The target is a contact-dependent growth inhibition system immunity protein from Erwiniaceae: MENYRSIKMFFLIFFGQDADHWGNSYPEIVDSAIEFQDGVDDVLISDIDRFLSEHLTNEKASQVLNEITMGSVGDTASFPPTLIDFLTWLSVYLKQKRDE

The starting design was a 93-residue minibinder: SELRPQMKRLAKAFLKIVQAYEELGPKLTEDMMNDILKETLGGKELRDFDEVHKEFKKENGEKLNDYEIRTSVLKILMIIYLKERKAEKARNQ

Predicted structure:
């Protein structure tokens, strides 16, 4: 889906069934993604923030993320502690790594 | 080192195959995906793809379709090349 293309690609590459090959924790997986891409993608940050502003419940956010990733990411409702909290953390983490 | 552009080409091929599958679904043929790989990857990545694809298909060909096999193989190569790049950087520090 063109609307959230960067979220789609990020999750398809790094958070699919093989996510554990990228790292043993969510920060480690994200660090590997940053290294793979040689930096932090500002479009990804923007897309996450916009996604959060447009999908205010975990049920809706989970449904939309599942659609974007074509069912490939497994149980999108199970990101801890909730998907919305996870995406909020991710946005903050990416901003911090960009600014380092 | 050649690893950075090789990794970018792998990600580019992955994106093109995913986009083609979104547009065509089951109409996306093996030949179409092979054409994308040939147009996008360099010689080294193509040789590595063919080698890993052969073994991955042997192990997973009854469980996964041609699209799933190829996208999985591309991700395996991305991981391998990232690990090689990390090792290269460690030697140069």
């Amino acid at each position: 889906m063109e609307n959230y293309r960067s979220i789609k690609m990020f999750f398809l590459i790094f958070f699919g069934q093989d996510a554990d090959h990228w790292g043993n924790s969510y920060p480690e997986i994200v660090d590997s993604a940053i290294e793979f891409q040689d930096g932090v993608d500002d479009v990804l940050i923007s897309d996450i923030d916009r996604f959060l502003s447009e999908h205010l419940t975990n049920e809706k956010a989970s449904q939309v993320l599942n659609e974007i990733t074509m069912g490939s990411v497994g149980d999108t409702a199970s990101f801890p502690p909730t998907l919305i909290d996870f995406l909020t953390w991710l946005s903050v983490y990416l901003k911090q790594k960009r600014d380092e | 080192s050649e690893l950075r552009p090789q990794m970018k080409r792998l990600a580019k091929a992955f994106l093109k195959i995913v986009q083609a599958y979104e547009e065509l679904g089951p109409k996306l043929t093996e030949d179409m995906m092979n054409d994308i790989l040939k147009e996008t990857l360099g010689g080294k990545e193509l040789r590595d793809f063919d080698e890993v694809h052969k073994e991955f298909k042997k192990e997973n060909g009854e469980k996964l379709n041609d699209y799933e096999i190829r996208t999985s193989v591309l991700k395996i190569l991305m991981i391998i090349y990232l690990k090689e790049r990390k090792a290269e950087k460690a030697r140069n520090q």

The site on the target is mostly helical. Its hydrophobic side chains are Met9, Leu12, Ile13, Trp22, Phe36 and Met70, and its charged ones include basic Arg5 and Lys8 and acidic Asp18, Glu35 and Asp38. The binder faced this surface with helices 1 and 4.

Each variant below was ranked against the reference, meaning the best design up to that point, initially the starting sequence. All structures and outcomes are model predictions, plausible but not verified by measurement.

## Design 1: M7W

In silico, M7W lowered affinity sharply. The binder's Met7, on helix 1, had rested against target Phe36. Tryptophan kept that contact and also reached target Gln37, while binder Lys86 lost its salt bridge to target Glu35. A rigid indole may fit here less well than flexible methionine, despite touching more of the target. Met7 stayed.

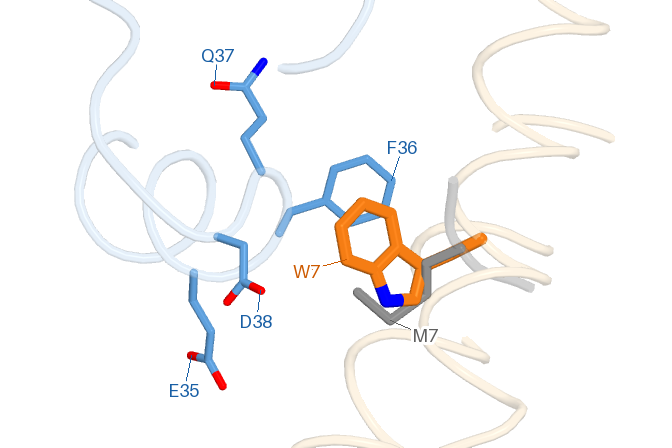
M7W beside target Glu35, Phe36, Gln37 and Asp38, with the old side chain in gray, the new one in orange and target residues in blue. These views use one predicted model apiece and draw its polar contacts as dashes; the text goes by what most predictions agree on, which may be fewer bonds.

## Design 2: E22W

Predicted binding after E22W was worse than that of the reference. The binder's Glu22 had paired with target Lys8 and leaned on Met70, and tryptophan kept only the Met70 contact. Binder Leu15 and Gln19 gained contacts, but binder Lys75 lost its salt bridge to target Asp18. The gains apparently did not repay the lost charge pairing, and the substitution was dropped.

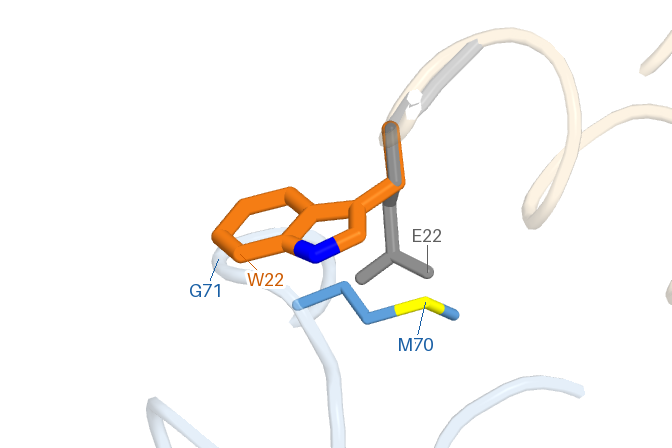
E22W near target Met70 and Gly71, with the old binder laid onto the new pose.

## Design 3: L82K

The L82K variant was predicted to bind much less strongly. On helix 4, the binder's Leu82 had nestled among target Trp22, Glu35 and Phe36. Lysine touched only Trp22, and binder Lys86 came away from target Glu35. A charged tip is probably costly to place between aromatic rings. The reference kept leucine.

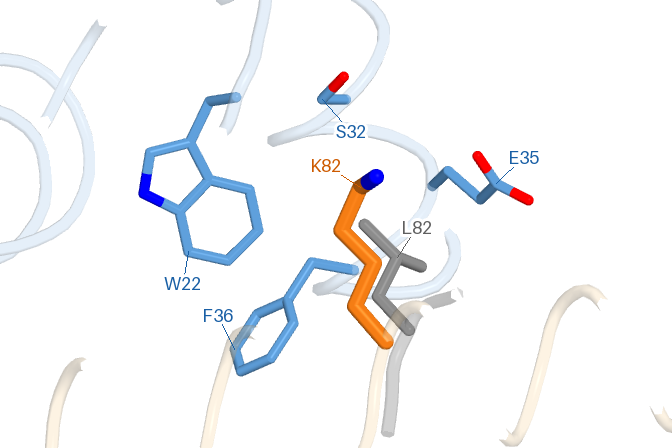
L82K with target Trp22, Ser32, Glu35 and Phe36.

## Design 4: M7Y

In the model, M7Y caused a large drop in affinity and was set aside. Tyrosine met target Phe36 as methionine had, but the salt bridge from binder Lys86 to target Glu35 disappeared. As with tryptophan, side-chain shape may have been the problem, though the contacts do not account for the size of the drop.

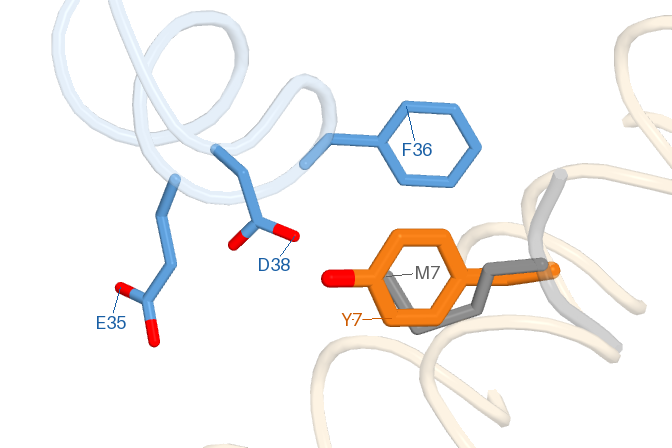
M7Y alongside target Glu35, Phe36 and Asp38.

## Design 5: R4H, E22V, M78L

Computed binding after R4H, E22V and M78L fell far below that of the reference, and none was kept. Binder Arg4 and Glu22 had formed salt bridges with target Asp38 and Lys8, while binder Met78 lay against target Trp22 and Phe36. The variant could not be placed reliably, so its contacts are unknown. Removing both charges plausibly contributed.

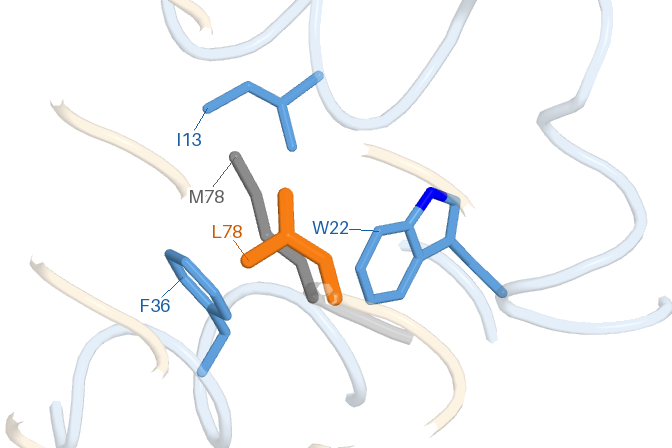
M78L shown with target Ile13, Trp22 and Phe36.

## Design 6: M7V

The M7V variant was expected to bind far more weakly and was discarded. Valine still touched target Phe36, and binder Lys86 again lost its pairing with target Glu35. Since a small branched residue suffered as the large rings had, excess bulk could not be the whole explanation. Methionine's combination of reach and flexibility seemed a likelier one.

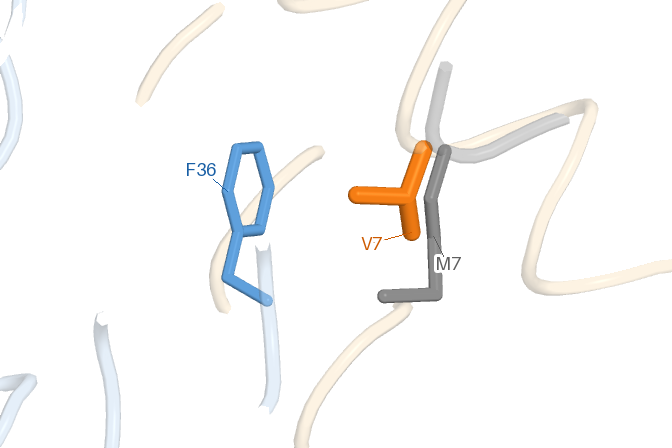
M7V next to target Phe36.

## Design 7: R4L, F14H, Q19K

In silico, R4L, F14H and Q19K together reduced affinity greatly. Binder Leu4 touched target Asp38 without arginine's salt bridge. Binder His14 only grazed target Leu12 and Ile13, where phenylalanine had packed, and binder Lys19 put a positive charge near target Arg5. Each change looks unfavorable, but their shares cannot be separated. The reference stood.

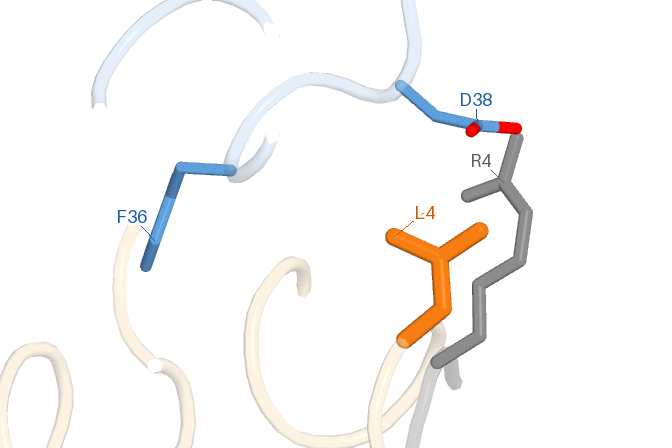
R4L with target Phe36 and Asp38.

## Design 8: M7H

Modelled binding after M7H was much worse than that of the reference. Histidine kept the contact with target Phe36 and added a hydrogen bond to its backbone, while the bridge from binder Lys86 to target Glu35 was lost. The new bond may not have made up for replacing a pliable nonpolar chain with a polar ring. Methionine was retained.

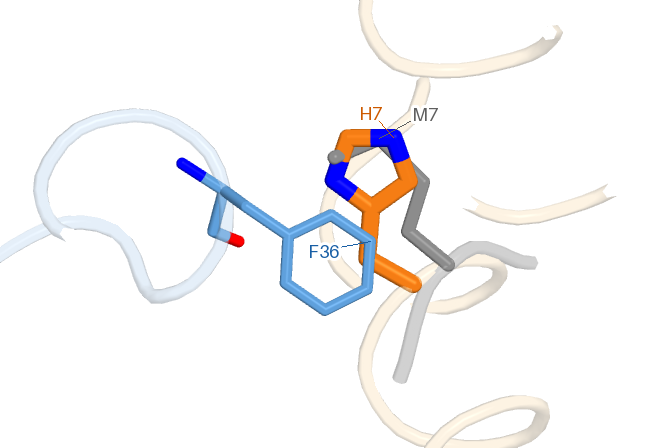
M7H beside target Phe36.

## Design 9: R4V, L15I, E22D

The variant with R4V, L15I and E22D was predicted to bind less strongly and was not kept. Binder Ile15 still met target Met9, and binder Asp22 preserved the contacts with target Lys8 and Met70. Binder Val4 touched target Asp38 but could not pair with its charge, and binder Lys86 lost its salt bridge too. Weaker electrostatics is a reasonable guess at the cause.

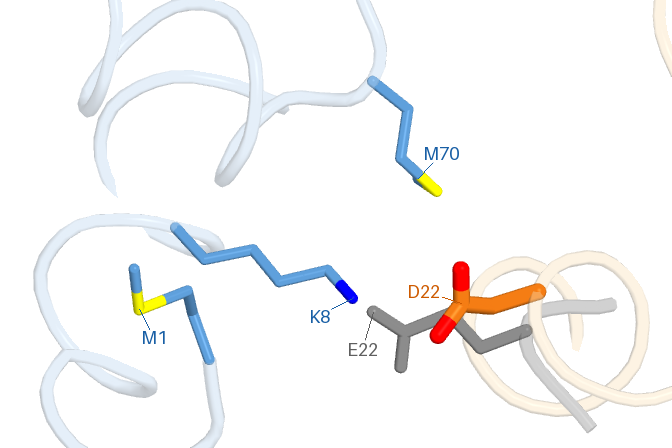
E22D with target Met1, Lys8 and Met70.

## Design 10: Y67E, K75E, K86S

In the model, Y67E, K75E and K86S lowered affinity, and the binder adopted a different pose. Its Lys75 had engaged target Asp18 and the Leu12 backbone, whereas glutamate paired with target Arg5 and Lys8. Binder Ser86 bonded to target Gln17 instead of Glu35, and binder position 67 remained marginal. Charge reversal opposite target Asp18 may have encouraged the move. The set was dropped.

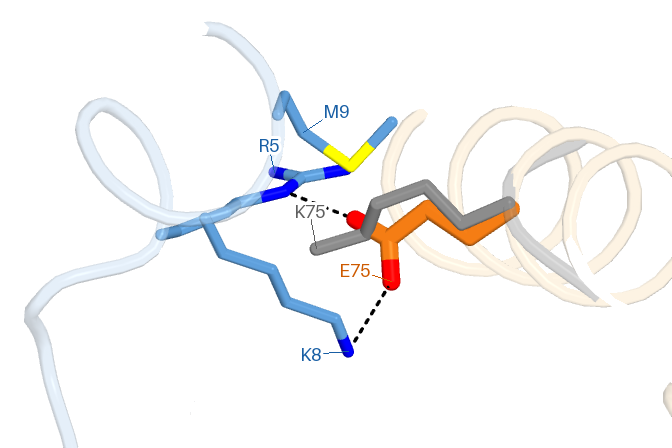
K75E with target Arg5, Lys8 and Met9, the old binder overlaid on the new pose.

## Design 11: R85L

Predicted binding after R85L was better than that of the reference. The binder's Arg85 had formed a salt bridge with target Asp38, while leucine merely brushed target Glu35. Binder Arg4 gained a salt bridge and a backbone hydrogen bond with that glutamate as binder Lys86 let go of it. Thinning a cluster of positive charges may have let Arg4 settle better. Evidently, losing the Lys86 bridge need not mean a worse design. This became the reference.

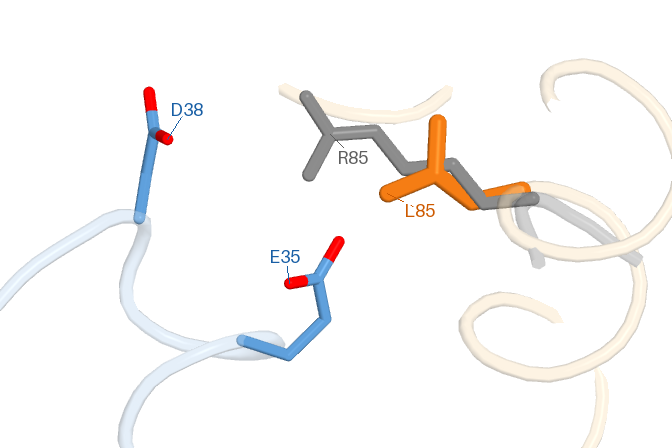
R85L near target Glu35 and Asp38.

## Design 12: Q19D, L82F

The variant carrying Q19D and L82F was expected to bind more strongly. Binder Gln19 had hardly reached target Arg5, but aspartate formed salt bridges with both Arg5 and Lys8. Binder Phe82 kept leucine's neighbors, target Trp22, Ser32, Glu35 and Phe36, presumably filling the space more fully. Either substitution could have driven the gain, and both were carried forward.

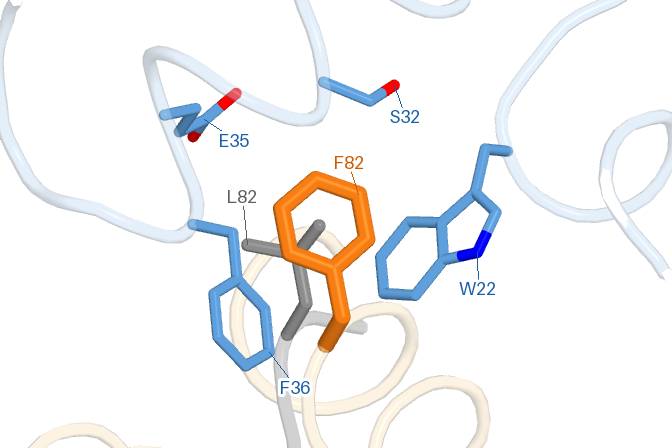
L82F among target Trp22, Ser32, Glu35 and Phe36.

## Design 13: R4A, I79K, K86R

In silico, R4A, I79K and K86R cut affinity severely. Binder Arg4 had hydrogen-bonded to the backbone of target Glu35 and Phe36, and alanine made no lasting contact. Binder Lys79 and Arg86 added salt bridges to target Asp18 and Glu35, respectively. Those perhaps could not offset losing Arg4, or placing lysine's charge against target His21 and Trp22. None was retained.

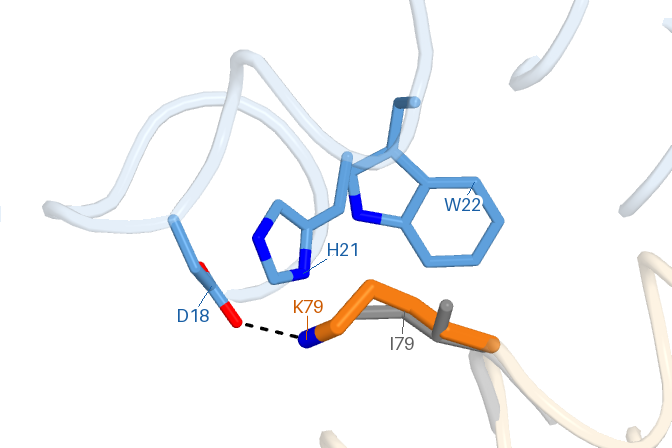
I79K with target Asp18, His21 and Trp22.

## Design 14: L15A, K75R, L85F

Computed binding after L15A, K75R and L85F surpassed that of the reference. Binder Ala15 still touched target Met9, and binder Arg75 kept lysine's bonds to target Asp18 and the Leu12 backbone. Binder Phe85 lay against target Glu35, where leucine had lacked a stable contact. Binder Val18 also gained packing with target Lys8 and Met9, possibly because alanine allowed a closer approach. All three entered the reference, with no way to credit one alone.

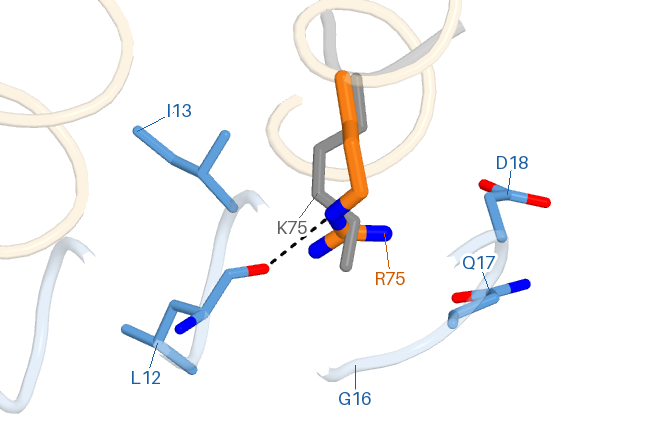
K75R beside target Leu12, Ile13, Gly16, Gln17 and Asp18.

## Design 15: M7R, F14D, A15G

The M7R, F14D and A15G variant was predicted to bind far less strongly and was discarded. The original residues had covered target Phe36, Met9, Leu12 and Ile13. No dependable pose emerged for the variant, so the explanation rests on general chemistry: charges suit a hydrophobic patch poorly, and glycine tends to destabilize a helix.

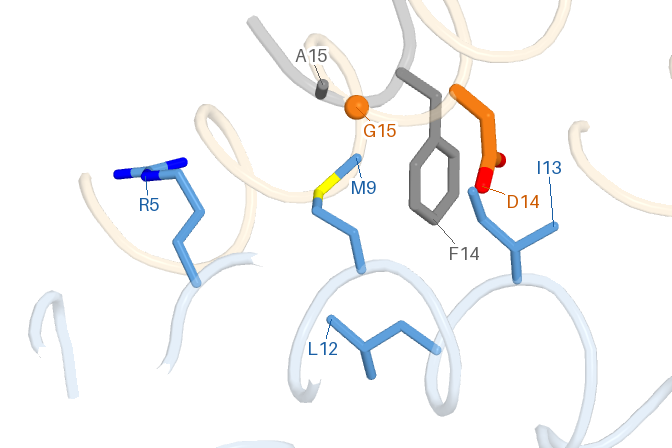
F14D and A15G with target Arg5, Met9, Leu12 and Ile13.

## Design 16: Y21I, M78Y

In the model, Y21I with M78Y lowered affinity steeply. Binder Tyr21 had rested on target Met70, a contact isoleucine did not hold. Binder Tyr78 kept methionine's partners, target Ile13, Trp22 and Phe36, but binder Arg75 lost its hydrogen bond to the target Leu12 backbone. The bulkier ring may have nudged helix 4, although its effect was not isolated. The reference was unchanged.

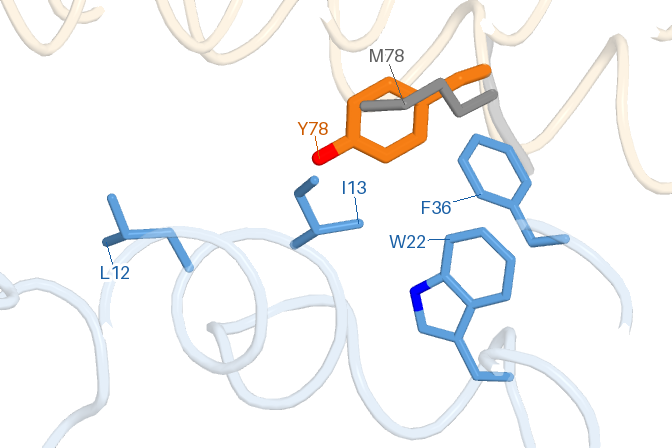
M78Y among target Leu12, Ile13, Trp22 and Phe36.

## Design 17: F82Y

Predicted binding after F82Y was on par with that of the reference. Tyrosine retained the packing against target Trp22, Ser32, Glu35 and Phe36 and added a hydrogen bond to Glu35. That bond may have just repaid the cost of taking a hydroxyl out of water. Phenylalanine stayed.

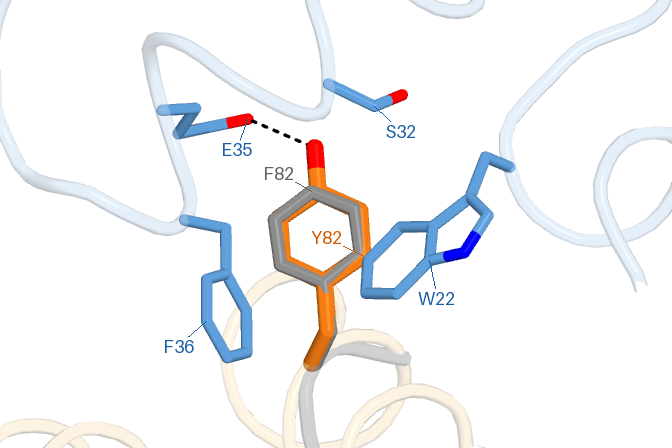
F82Y with target Trp22, Ser32, Glu35 and Phe36.

## Design 18: F82Q, K83G

The F82Q and K83G variant was expected to bind more weakly. Binder Gln82 still met target Trp22 and Phe36 and bonded to the Ser32 backbone, but neither it nor binder Phe85 packed against target Glu35. Binder Lys83 had only skimmed target His21, so any cost of glycine more likely came through helix stability. Neither substitution was kept.

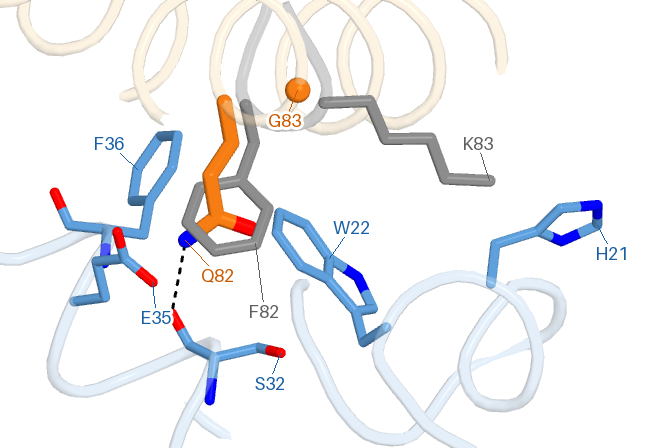
F82Q and K83G near target His21, Trp22, Ser32, Glu35 and Phe36.

## What the predictions favor

Design 14 was the best overall, with predicted binding far better than that of the start. It carried L15A, Q19D, K75R, L82F and R85F, the last by way of leucine.

Its sequence was: SELRPQMKRLAKAFAKIVDAYEELGPKLTEDMMNDILKETLGGKELRDFDEVHKEFKKENGEKLNDYEIRTSVLRILMIIYFKEFKAEKARNQ

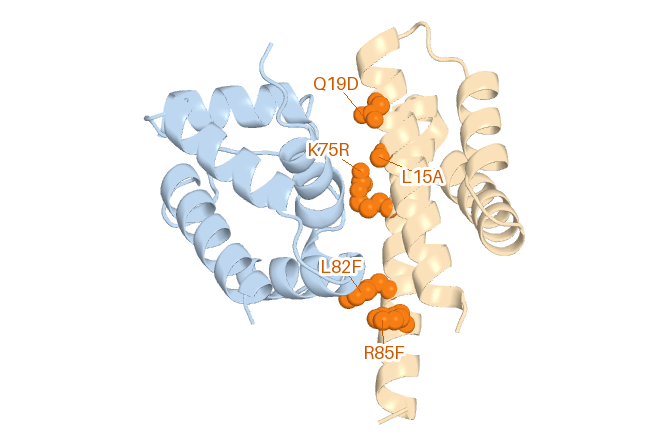
The final complex, with the target in pale blue, the binder in pale orange and side chains that differ from the start as orange spheres.

The predictions favor a hydrophobic center. On helix 1, that means Met7 against target Phe36, with binder Phe14 and Val18 over the patch around target Met9 and Leu12. Alanine is enough at binder position 15. On helix 4, Met78, Ile79 and an aromatic residue at 82, either phenylalanine or tyrosine, surround target Trp22.

Around that center, they favor matched charges: binder Asp19 and Glu22 facing the target's Arg5 and Lys8 patch, a basic residue at binder 75 for target Asp18, and binder Arg4 for target Asp38 and the nearby backbone. Binder position 85 did better with a hydrophobic side chain than with arginine.

They disfavor rings or valine at binder position 7 and lysine at 82. Designs that removed the binder's Arg4, its acid at 22 or Met78, or made its Phe14 polar, also ranked lower, though mostly alongside other substitutions. An extra hydrogen bond or salt bridge was not in itself a sign of better predicted binding.